# Designing a minibinder for a cytidyltransferase-like domain

A tryptophan stands at one edge of this site on a cytidyltransferase-like domain-containing protein. It belongs to one of two target helices that offer the binder a mix of hydrophobic and charged side chains. All structures and binding effects described here are predicted by computation, and none has been measured.

Target sequence: MTRRVGYAAGAFDLFHIGHLNILKHARSACDHLIAGVVSDDMLRLTKGIEPVVPLAERLEIVRQIRYVDEVCAETVPDKLDVWWELRFDVFFKGDDWRGTEKGMRLEREFAAVGVEVVYFPYTVTTSSSQLRRALDALAG

Starting minibinder: RLSYEEMLQLINEGMQYLEARGITDEDEAYEALWNKYRGQLSDEELEEFLDEFFPVWRRLMRYLQ

Folding the sequences together gives this model.
């Protein structure tokens, strides 16, 4: 049996129990978890949002999470470039790319190098769903 | 005819097969994979697989050069 390295990326902005549960679940599915923290520039480029917490602080918070063995800043959009440097065995992804052409292309590319893609549903944990509904209720 | 999961498995297997044999030329790769999978896949399935395989293989060969 070989050691499995996992990679999970996210903004991890305003860190909450939903983020923790995702990292806990990812760590249960691998032997060593690398958490990629998406840079401010990448969040602006890909999602059009400005993070509340600066990257350096988000990195330090995530580094302290017991399920995270390693952190890095994710500064490039191409996930195969990230893999080239980190050589992980399993890639954990939220549902936003599921079923898209670029998501399916990525899945084919990762299959070629033996990387399993595992998707988290956005509402896999009760805490994330409850928090979103509570925030939505306050907005209404 | 090929399921999406079967396609991903074939892509991984084909890549490993070519790597194990040190094949880096695309014409050689095509013939090797055709010969490996003929009789396991129909001609239509094999063409479907190879059409998906080679764009991925070409991209990865740029990294491995």
């Amino acid at each position: 049996m070989t050691r499995r390295v996992g990679y999970a990326a996210g903004a991890f902005d305003l860190f909450h129990i939903g983020h923790l549960n995702i990292l806990k679940h990812a760590r249960s599915a691998c032997d060593h978890l690398i958490a990629g923290v998406v840079s401010d520039d990448m969040l602006r480029l890909t999602k059009g949002i400005e993070p509340v917490v600066p990257l350096a602080e988000r990195l330090e918070i995530v580094r302290q999470i017991r399920y995270v063995d390693e952190v890095c800043a994710e500064t490039v959009p191409d996930k195969l470039d990230v893999w080239w440097e980190l050589r992980f065995d399993v890639f954990f992804k939220g549902d936003d790319w599921r079923g898209t052409e670029k998501g399916m292309r990525l899945e084919r590319e990762f299959a070629a190098v033996g990387v399993e893609v595992v998707y988290f549903p956005y509402t896999v944990t009760t805490s994330s769903s409850q928090l979103r509904r509570a925030l939505d209720a306050l907005a209404g | 005819r090929l399921s999406y999961e079967e396609m991903l498995q074939l892509i991984n297997e084909g890549m490993q097969y070519l790597e194990a044999r040190g094949i880096t030329d695309e014409d050689e790769a095509y013939e090797a994979l055709w010969n490996k999978y003929r009789g396991q896949l129909s001609d239509e399935e094999l063409e479907e697989f190879l059409d998906e395989f080679f764009p991925v293989w070409r991209r990865l060969m740029r990294y491995l050069q």

The tryptophan is W84, sharing a helix with L80 and D81, just after the loop residue D78. The other target helix presents M104, E107, R108, E109, A111, A112 and V113. The binder meets them with its helices 1 and 3. It is 65 residues long, so any higher number here belongs to the target. Each variant is compared with its parent, the best design up to that point.

## The target helix around R108

With L8V in place, predicted binding is far weaker than for the parent. The binder's L8, on helix 1, rests against the target's E107, R108 and A111, whereas the valine variant has no reliable bound arrangement. Valine is shorter and less comfortable in a helix, so it may fail to fill this spot.

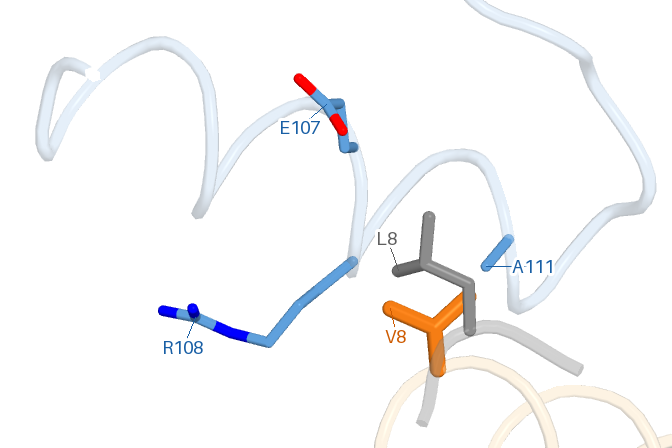
L8V beside target E107, R108 and A111, with the old side chain gray, the new one orange and target residues blue. In every panel, a dashed line is a polar contact in that particular model; the description keeps to bonds found in a majority of the models.

The V56P variant's modelled grip on the target is much looser than before. V56, on helix 3, lies against the target's R108 and E109, and with proline there the binder cannot be placed with confidence. Proline lacks a backbone NH and probably distorts the helix.

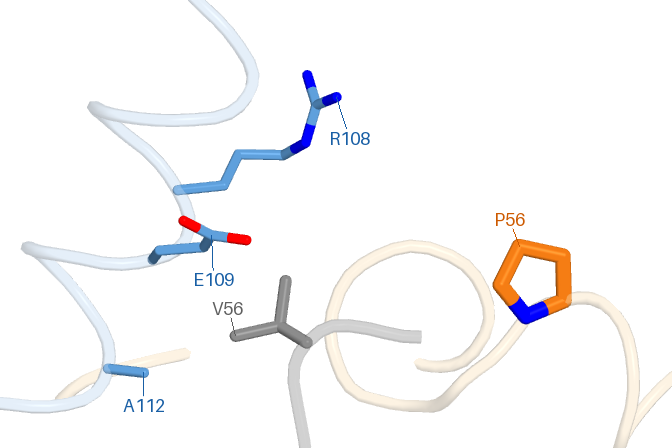
V56P laid onto the parent's pose, near target R108, E109 and A112.

Introduced into the binder, Y4F improves the predicted affinity. Y4, on helix 1, packs against the target's M104 and E107 and hydrogen-bonds to E107 and the M104 backbone. Phenylalanine gives up both bonds but keeps the packing, and the binder's E52 now also leans on R108. The ring seems to be the useful part, perhaps because the hydroxyl's bonds do not repay the cost of shedding water. F4 is carried forward.

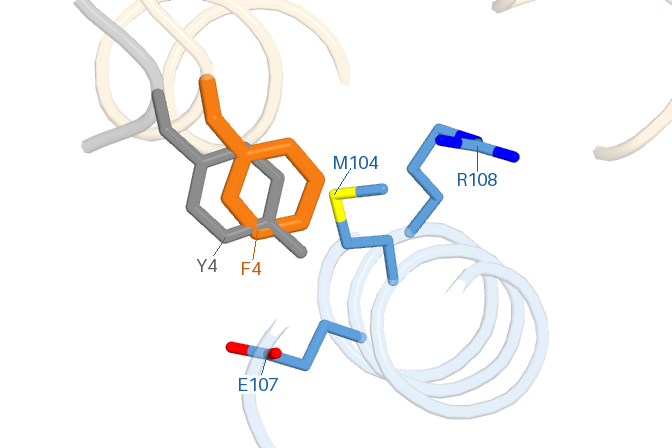
Y4F with target M104, E107 and R108.

Bearing the L8Q substitution, the binder is expected to bind far less strongly. Leucine's contacts with E107, R108 and A111 give way to an uncertain placement. Glutamine is long enough but polar, so together with valine it suggests a need for both reach and hydrophobicity. Despite their charged tips, E107 and R108 have carbon stems that suit leucine.

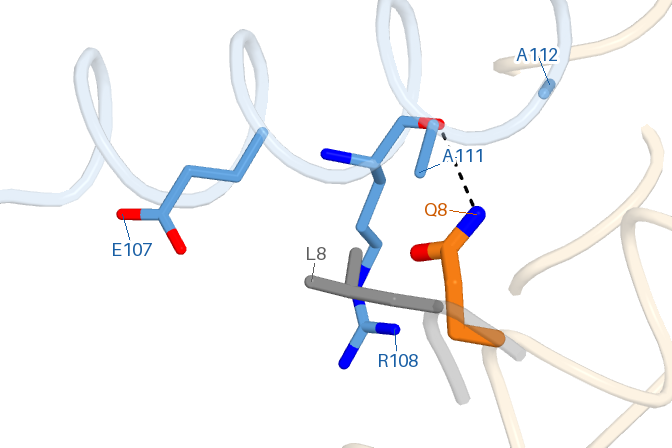
L8Q among target E107, R108, A111 and A112.

## The acidic pair, D78 and E109

With R59H in place, computed binding is much weaker than for the parent. R59, on helix 3, forms salt bridges with the target's D78 and E109 and rests on L80. Histidine only grazes these three, and the binder shifts on the target. Being shorter and mostly uncharged, it is probably unable to link the two acids.

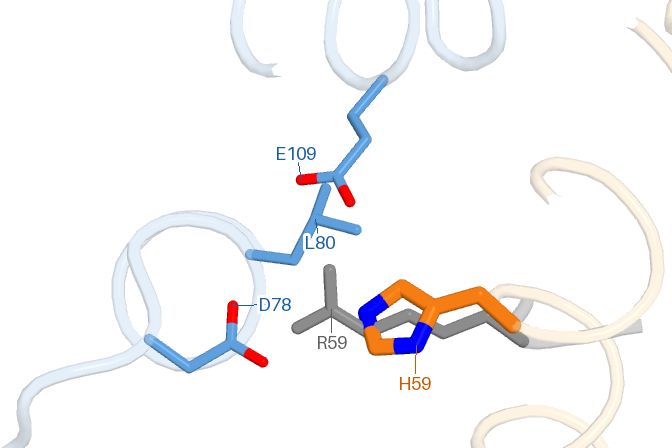
R59H with target D78, L80 and E109.

## The patch at M104 and E107

The F4S variant's predicted grip is looser than before. Where F4 covers the target's M104 and E107, serine makes no lasting contact, and the binder's R59 also loses its packing against L80. A small polar side chain apparently leaves this patch uncovered.

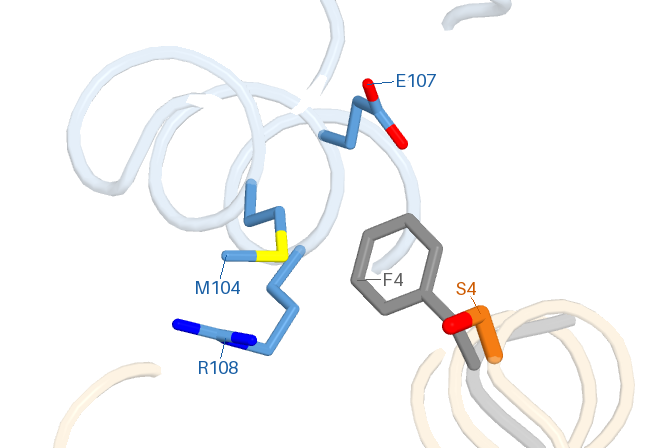
F4S near target M104, E107 and R108.

Introduced into the binder, F4L severely compromises the modelled affinity. Leucine loses the ring's contact with M104 and just brushes E107, although the binder's L60 picks up a contact with A112. Hydrophobicity alone seems insufficient here, and a broad, flat ring probably fits better. The contacts do not explain why leucine costs more than serine.

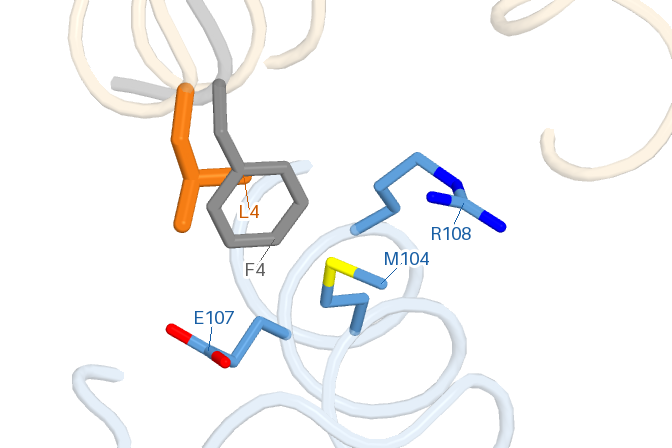
F4L near target M104, E107 and R108.

## Around A111 and V113

Bearing the L60I substitution, the binder is predicted to bind more strongly. Both residues sit on helix 3 against the target's L80 and V113, a hydrophobic pair suited to an aliphatic side chain. The binder's E52 loses its extra packing on R108. Isoleucine's branching may fit more snugly, but the contacts offer no clear reason for the gain. I60 joins F4 in the parent.

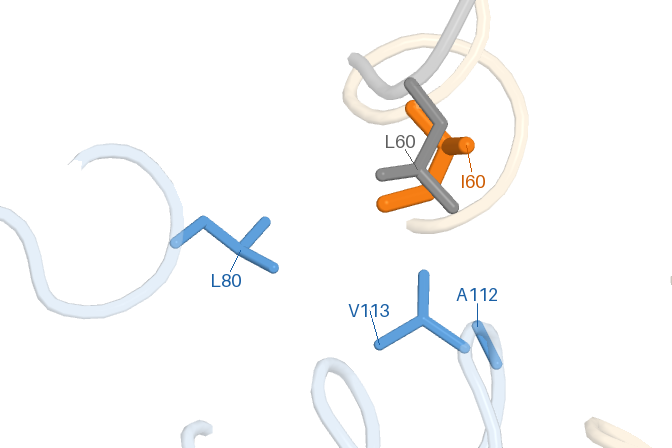
L60I with target L80, A112 and V113.

With N12L in place, binding is expected to be far weaker than for the parent. N12, on helix 1, hydrogen-bonds to the backbone of the target's A111, near the end of that helix. Leucine cannot make this bond and only skims A111 and the loop residue G114. Carbonyls at a helix end often lack partners, which may be why an amide serves better.

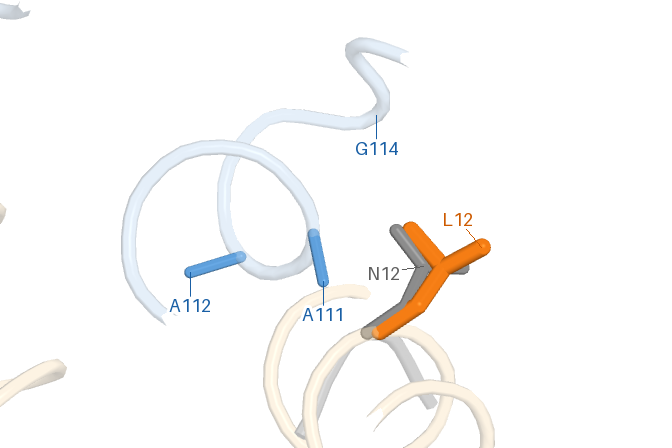
N12L next to target A111, A112 and G114.

## The face from D78 to W84

The Y63F variant's computed grip is looser than before. Y63, on helix 3, packs against the target's L80, D81 and W84 and hydrogen-bonds to both the side chain and backbone of D81. Phenylalanine keeps the packing and loses the bonds. The same swap helps at position 4, but here the hydroxyl appears to earn its place.

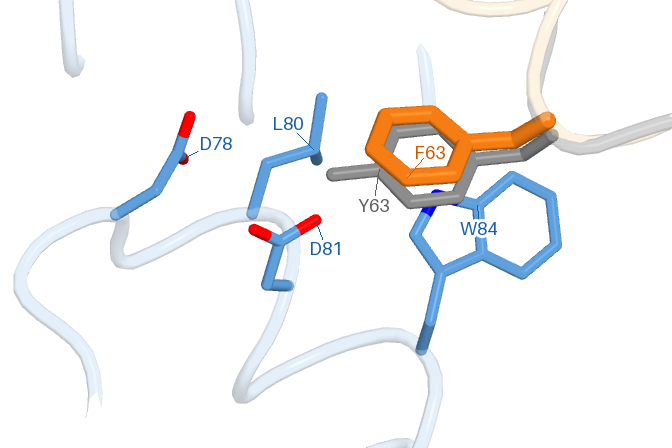
Y63F with target D78, L80, D81 and W84.

Introduced into the binder, L64Y raises the predicted affinity. Near the end of helix 3, leucine and tyrosine each contact only the target's W84. No new partner appears, so the likely explanation is that an aromatic ring offers the indole more surface. The parent now carries F4, I60 and Y64.

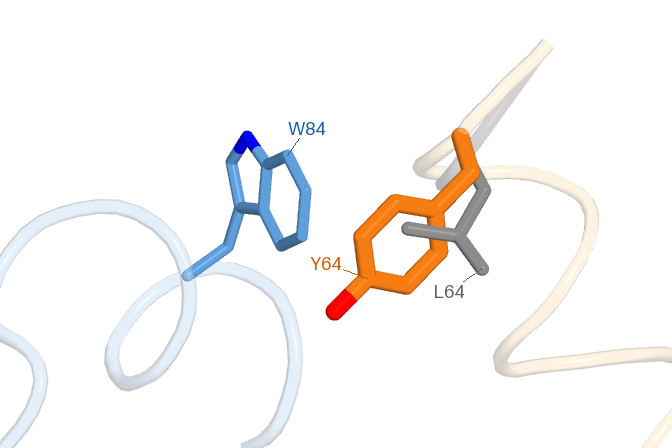
L64Y against target W84.

Bearing the R59A substitution, the binder is modelled as binding far less strongly. Alanine removes the side chain that pairs with D78 and E109 and lies along L80 and E109, and no dependable complex emerges. Since alanine suits helices well, the lost interactions are the likelier cause.

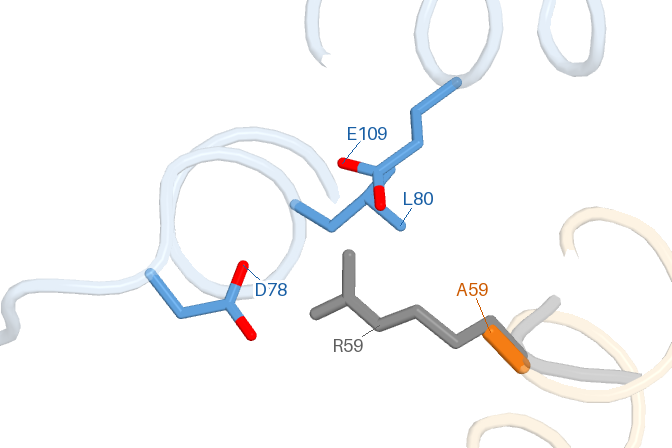
R59A superimposed on the parent's pose, with target D78, L80 and E109.

## The binder's helix 2

With D27K in place, predicted binding is about the same as for the parent. Neither aspartate nor lysine makes a persistent contact with the target from this helix 2 position, which probably explains why reversing the charge matters so little. The parent keeps D27.

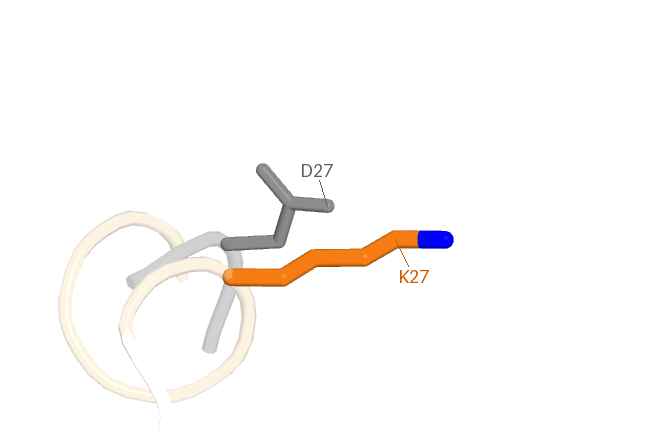
D27K, with no target residue close enough to be drawn.

## The surface around W84

The Y64V variant's grip is expected to be looser than before. Tyrosine rests on the target's W84, while valine has no sustained contact. Leucine and tyrosine both reach the tryptophan, so valine is probably just too short.

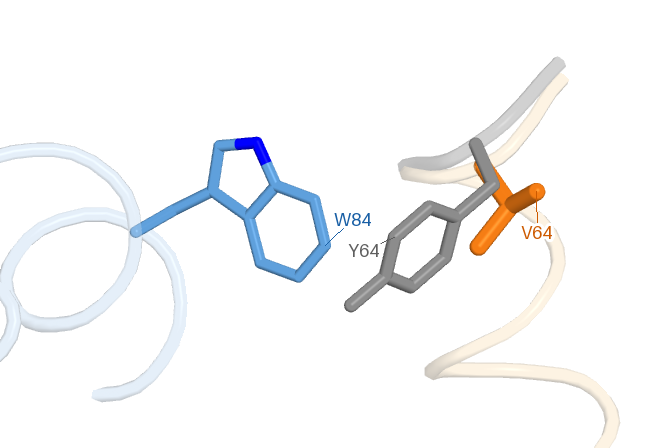
Y64V near target W84.

Introduced into the binder, Y63H compromises the computed affinity. Histidine hydrogen-bonds to the target's D81 and W84 and still packs on W84, but it loses tyrosine's packing on L80 and D81 and the bond to the D81 backbone. The binder's R59 also stops packing on E109. Read alongside phenylalanine, this suggests the position needs both the larger ring and its polar tip.

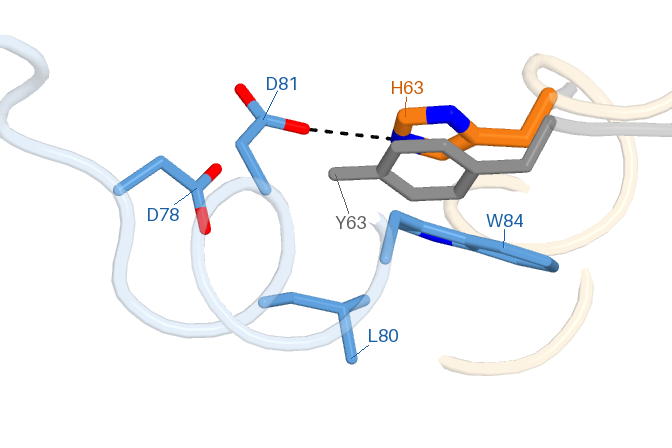
Y63H with target D78, L80, D81 and W84.

## The charged residues D78, R108 and E109

Bearing the R59E substitution, the binder is predicted to bind far less strongly. Glutamate replaces the arginine that bridges the target's D78 and E109, and the variant finds no convincing way to sit on the target. Repulsion may contribute, though the histidine and alanine results suggest that losing the long cation is damaging enough.

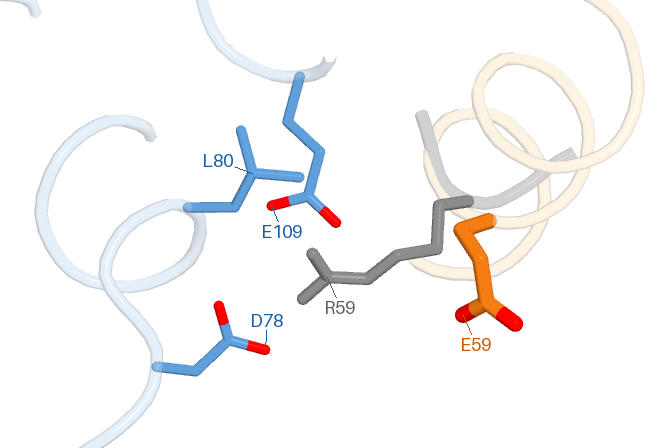
R59E overlaid on the parent's pose, with target D78, L80 and E109.

With E52D in place, modelled binding is about the same as for the parent. E52, on helix 3, forms a salt bridge with the target's R108, and the shorter aspartate merely packs against it. That bridge may contribute little, although the negative charge remains nearby in both designs. E52 stays.

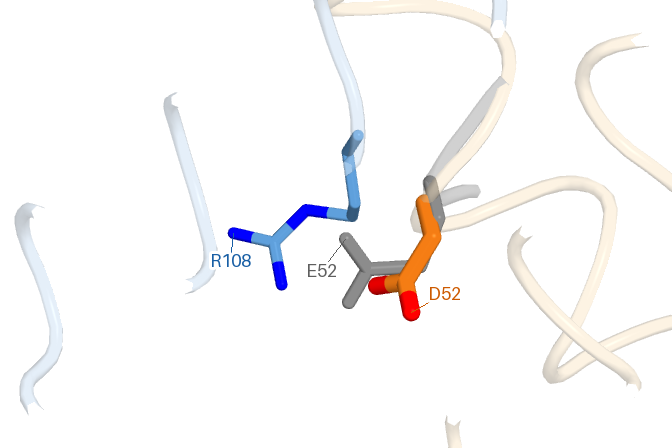
E52D beside target R108.

## What this target wants

The best design overall is Y4F/L60I/L64Y. It has a confidently modelled interface and is predicted to bind far more strongly than the starting binder.

Final sequence: RLSFEEMLQLINEGMQYLEARGITDEDEAYEALWNKYRGQLSDEELEEFLDEFFPVWRRIMRYYQ

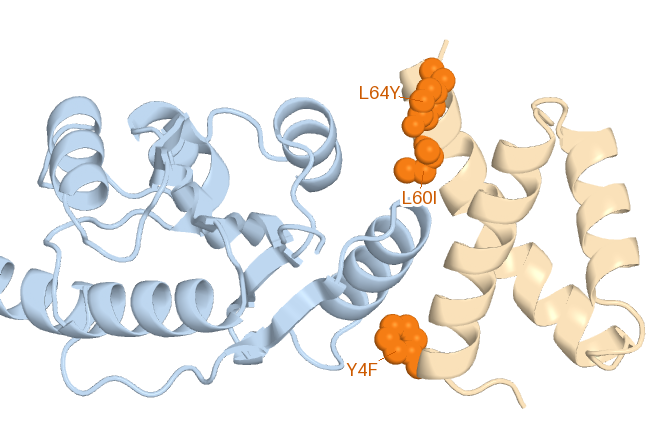
The whole final complex, with the target pale blue, the binder pale orange and the side chains that differ from the start as orange spheres.

On binder helix 1, the predictions favor phenylalanine at 4 over the target's M104 and E107, leucine at 8 against E107, R108 and A111, and asparagine at 12 to bond with the A111 backbone. I11 and M15 add hydrophobic contacts around A112, but are never varied.

On helix 3, they favor arginine at 59 between D78 and E109, isoleucine at 60 against L80 and V113, tyrosine at 63 to pack on and bond with D81, and another tyrosine at 64 against W84. V56 rests on R108, and position 52 accepts either acid.

The predictions argue against proline at 56, short or polar residues at 8, non-aromatic residues at 4, leucine at 12, valine at 64, and giving up either the arginine at 59 or the tyrosine at 63. Judge each polar group by its surroundings, since the tyrosine hydroxyl is favored at 63 and better left off at 4.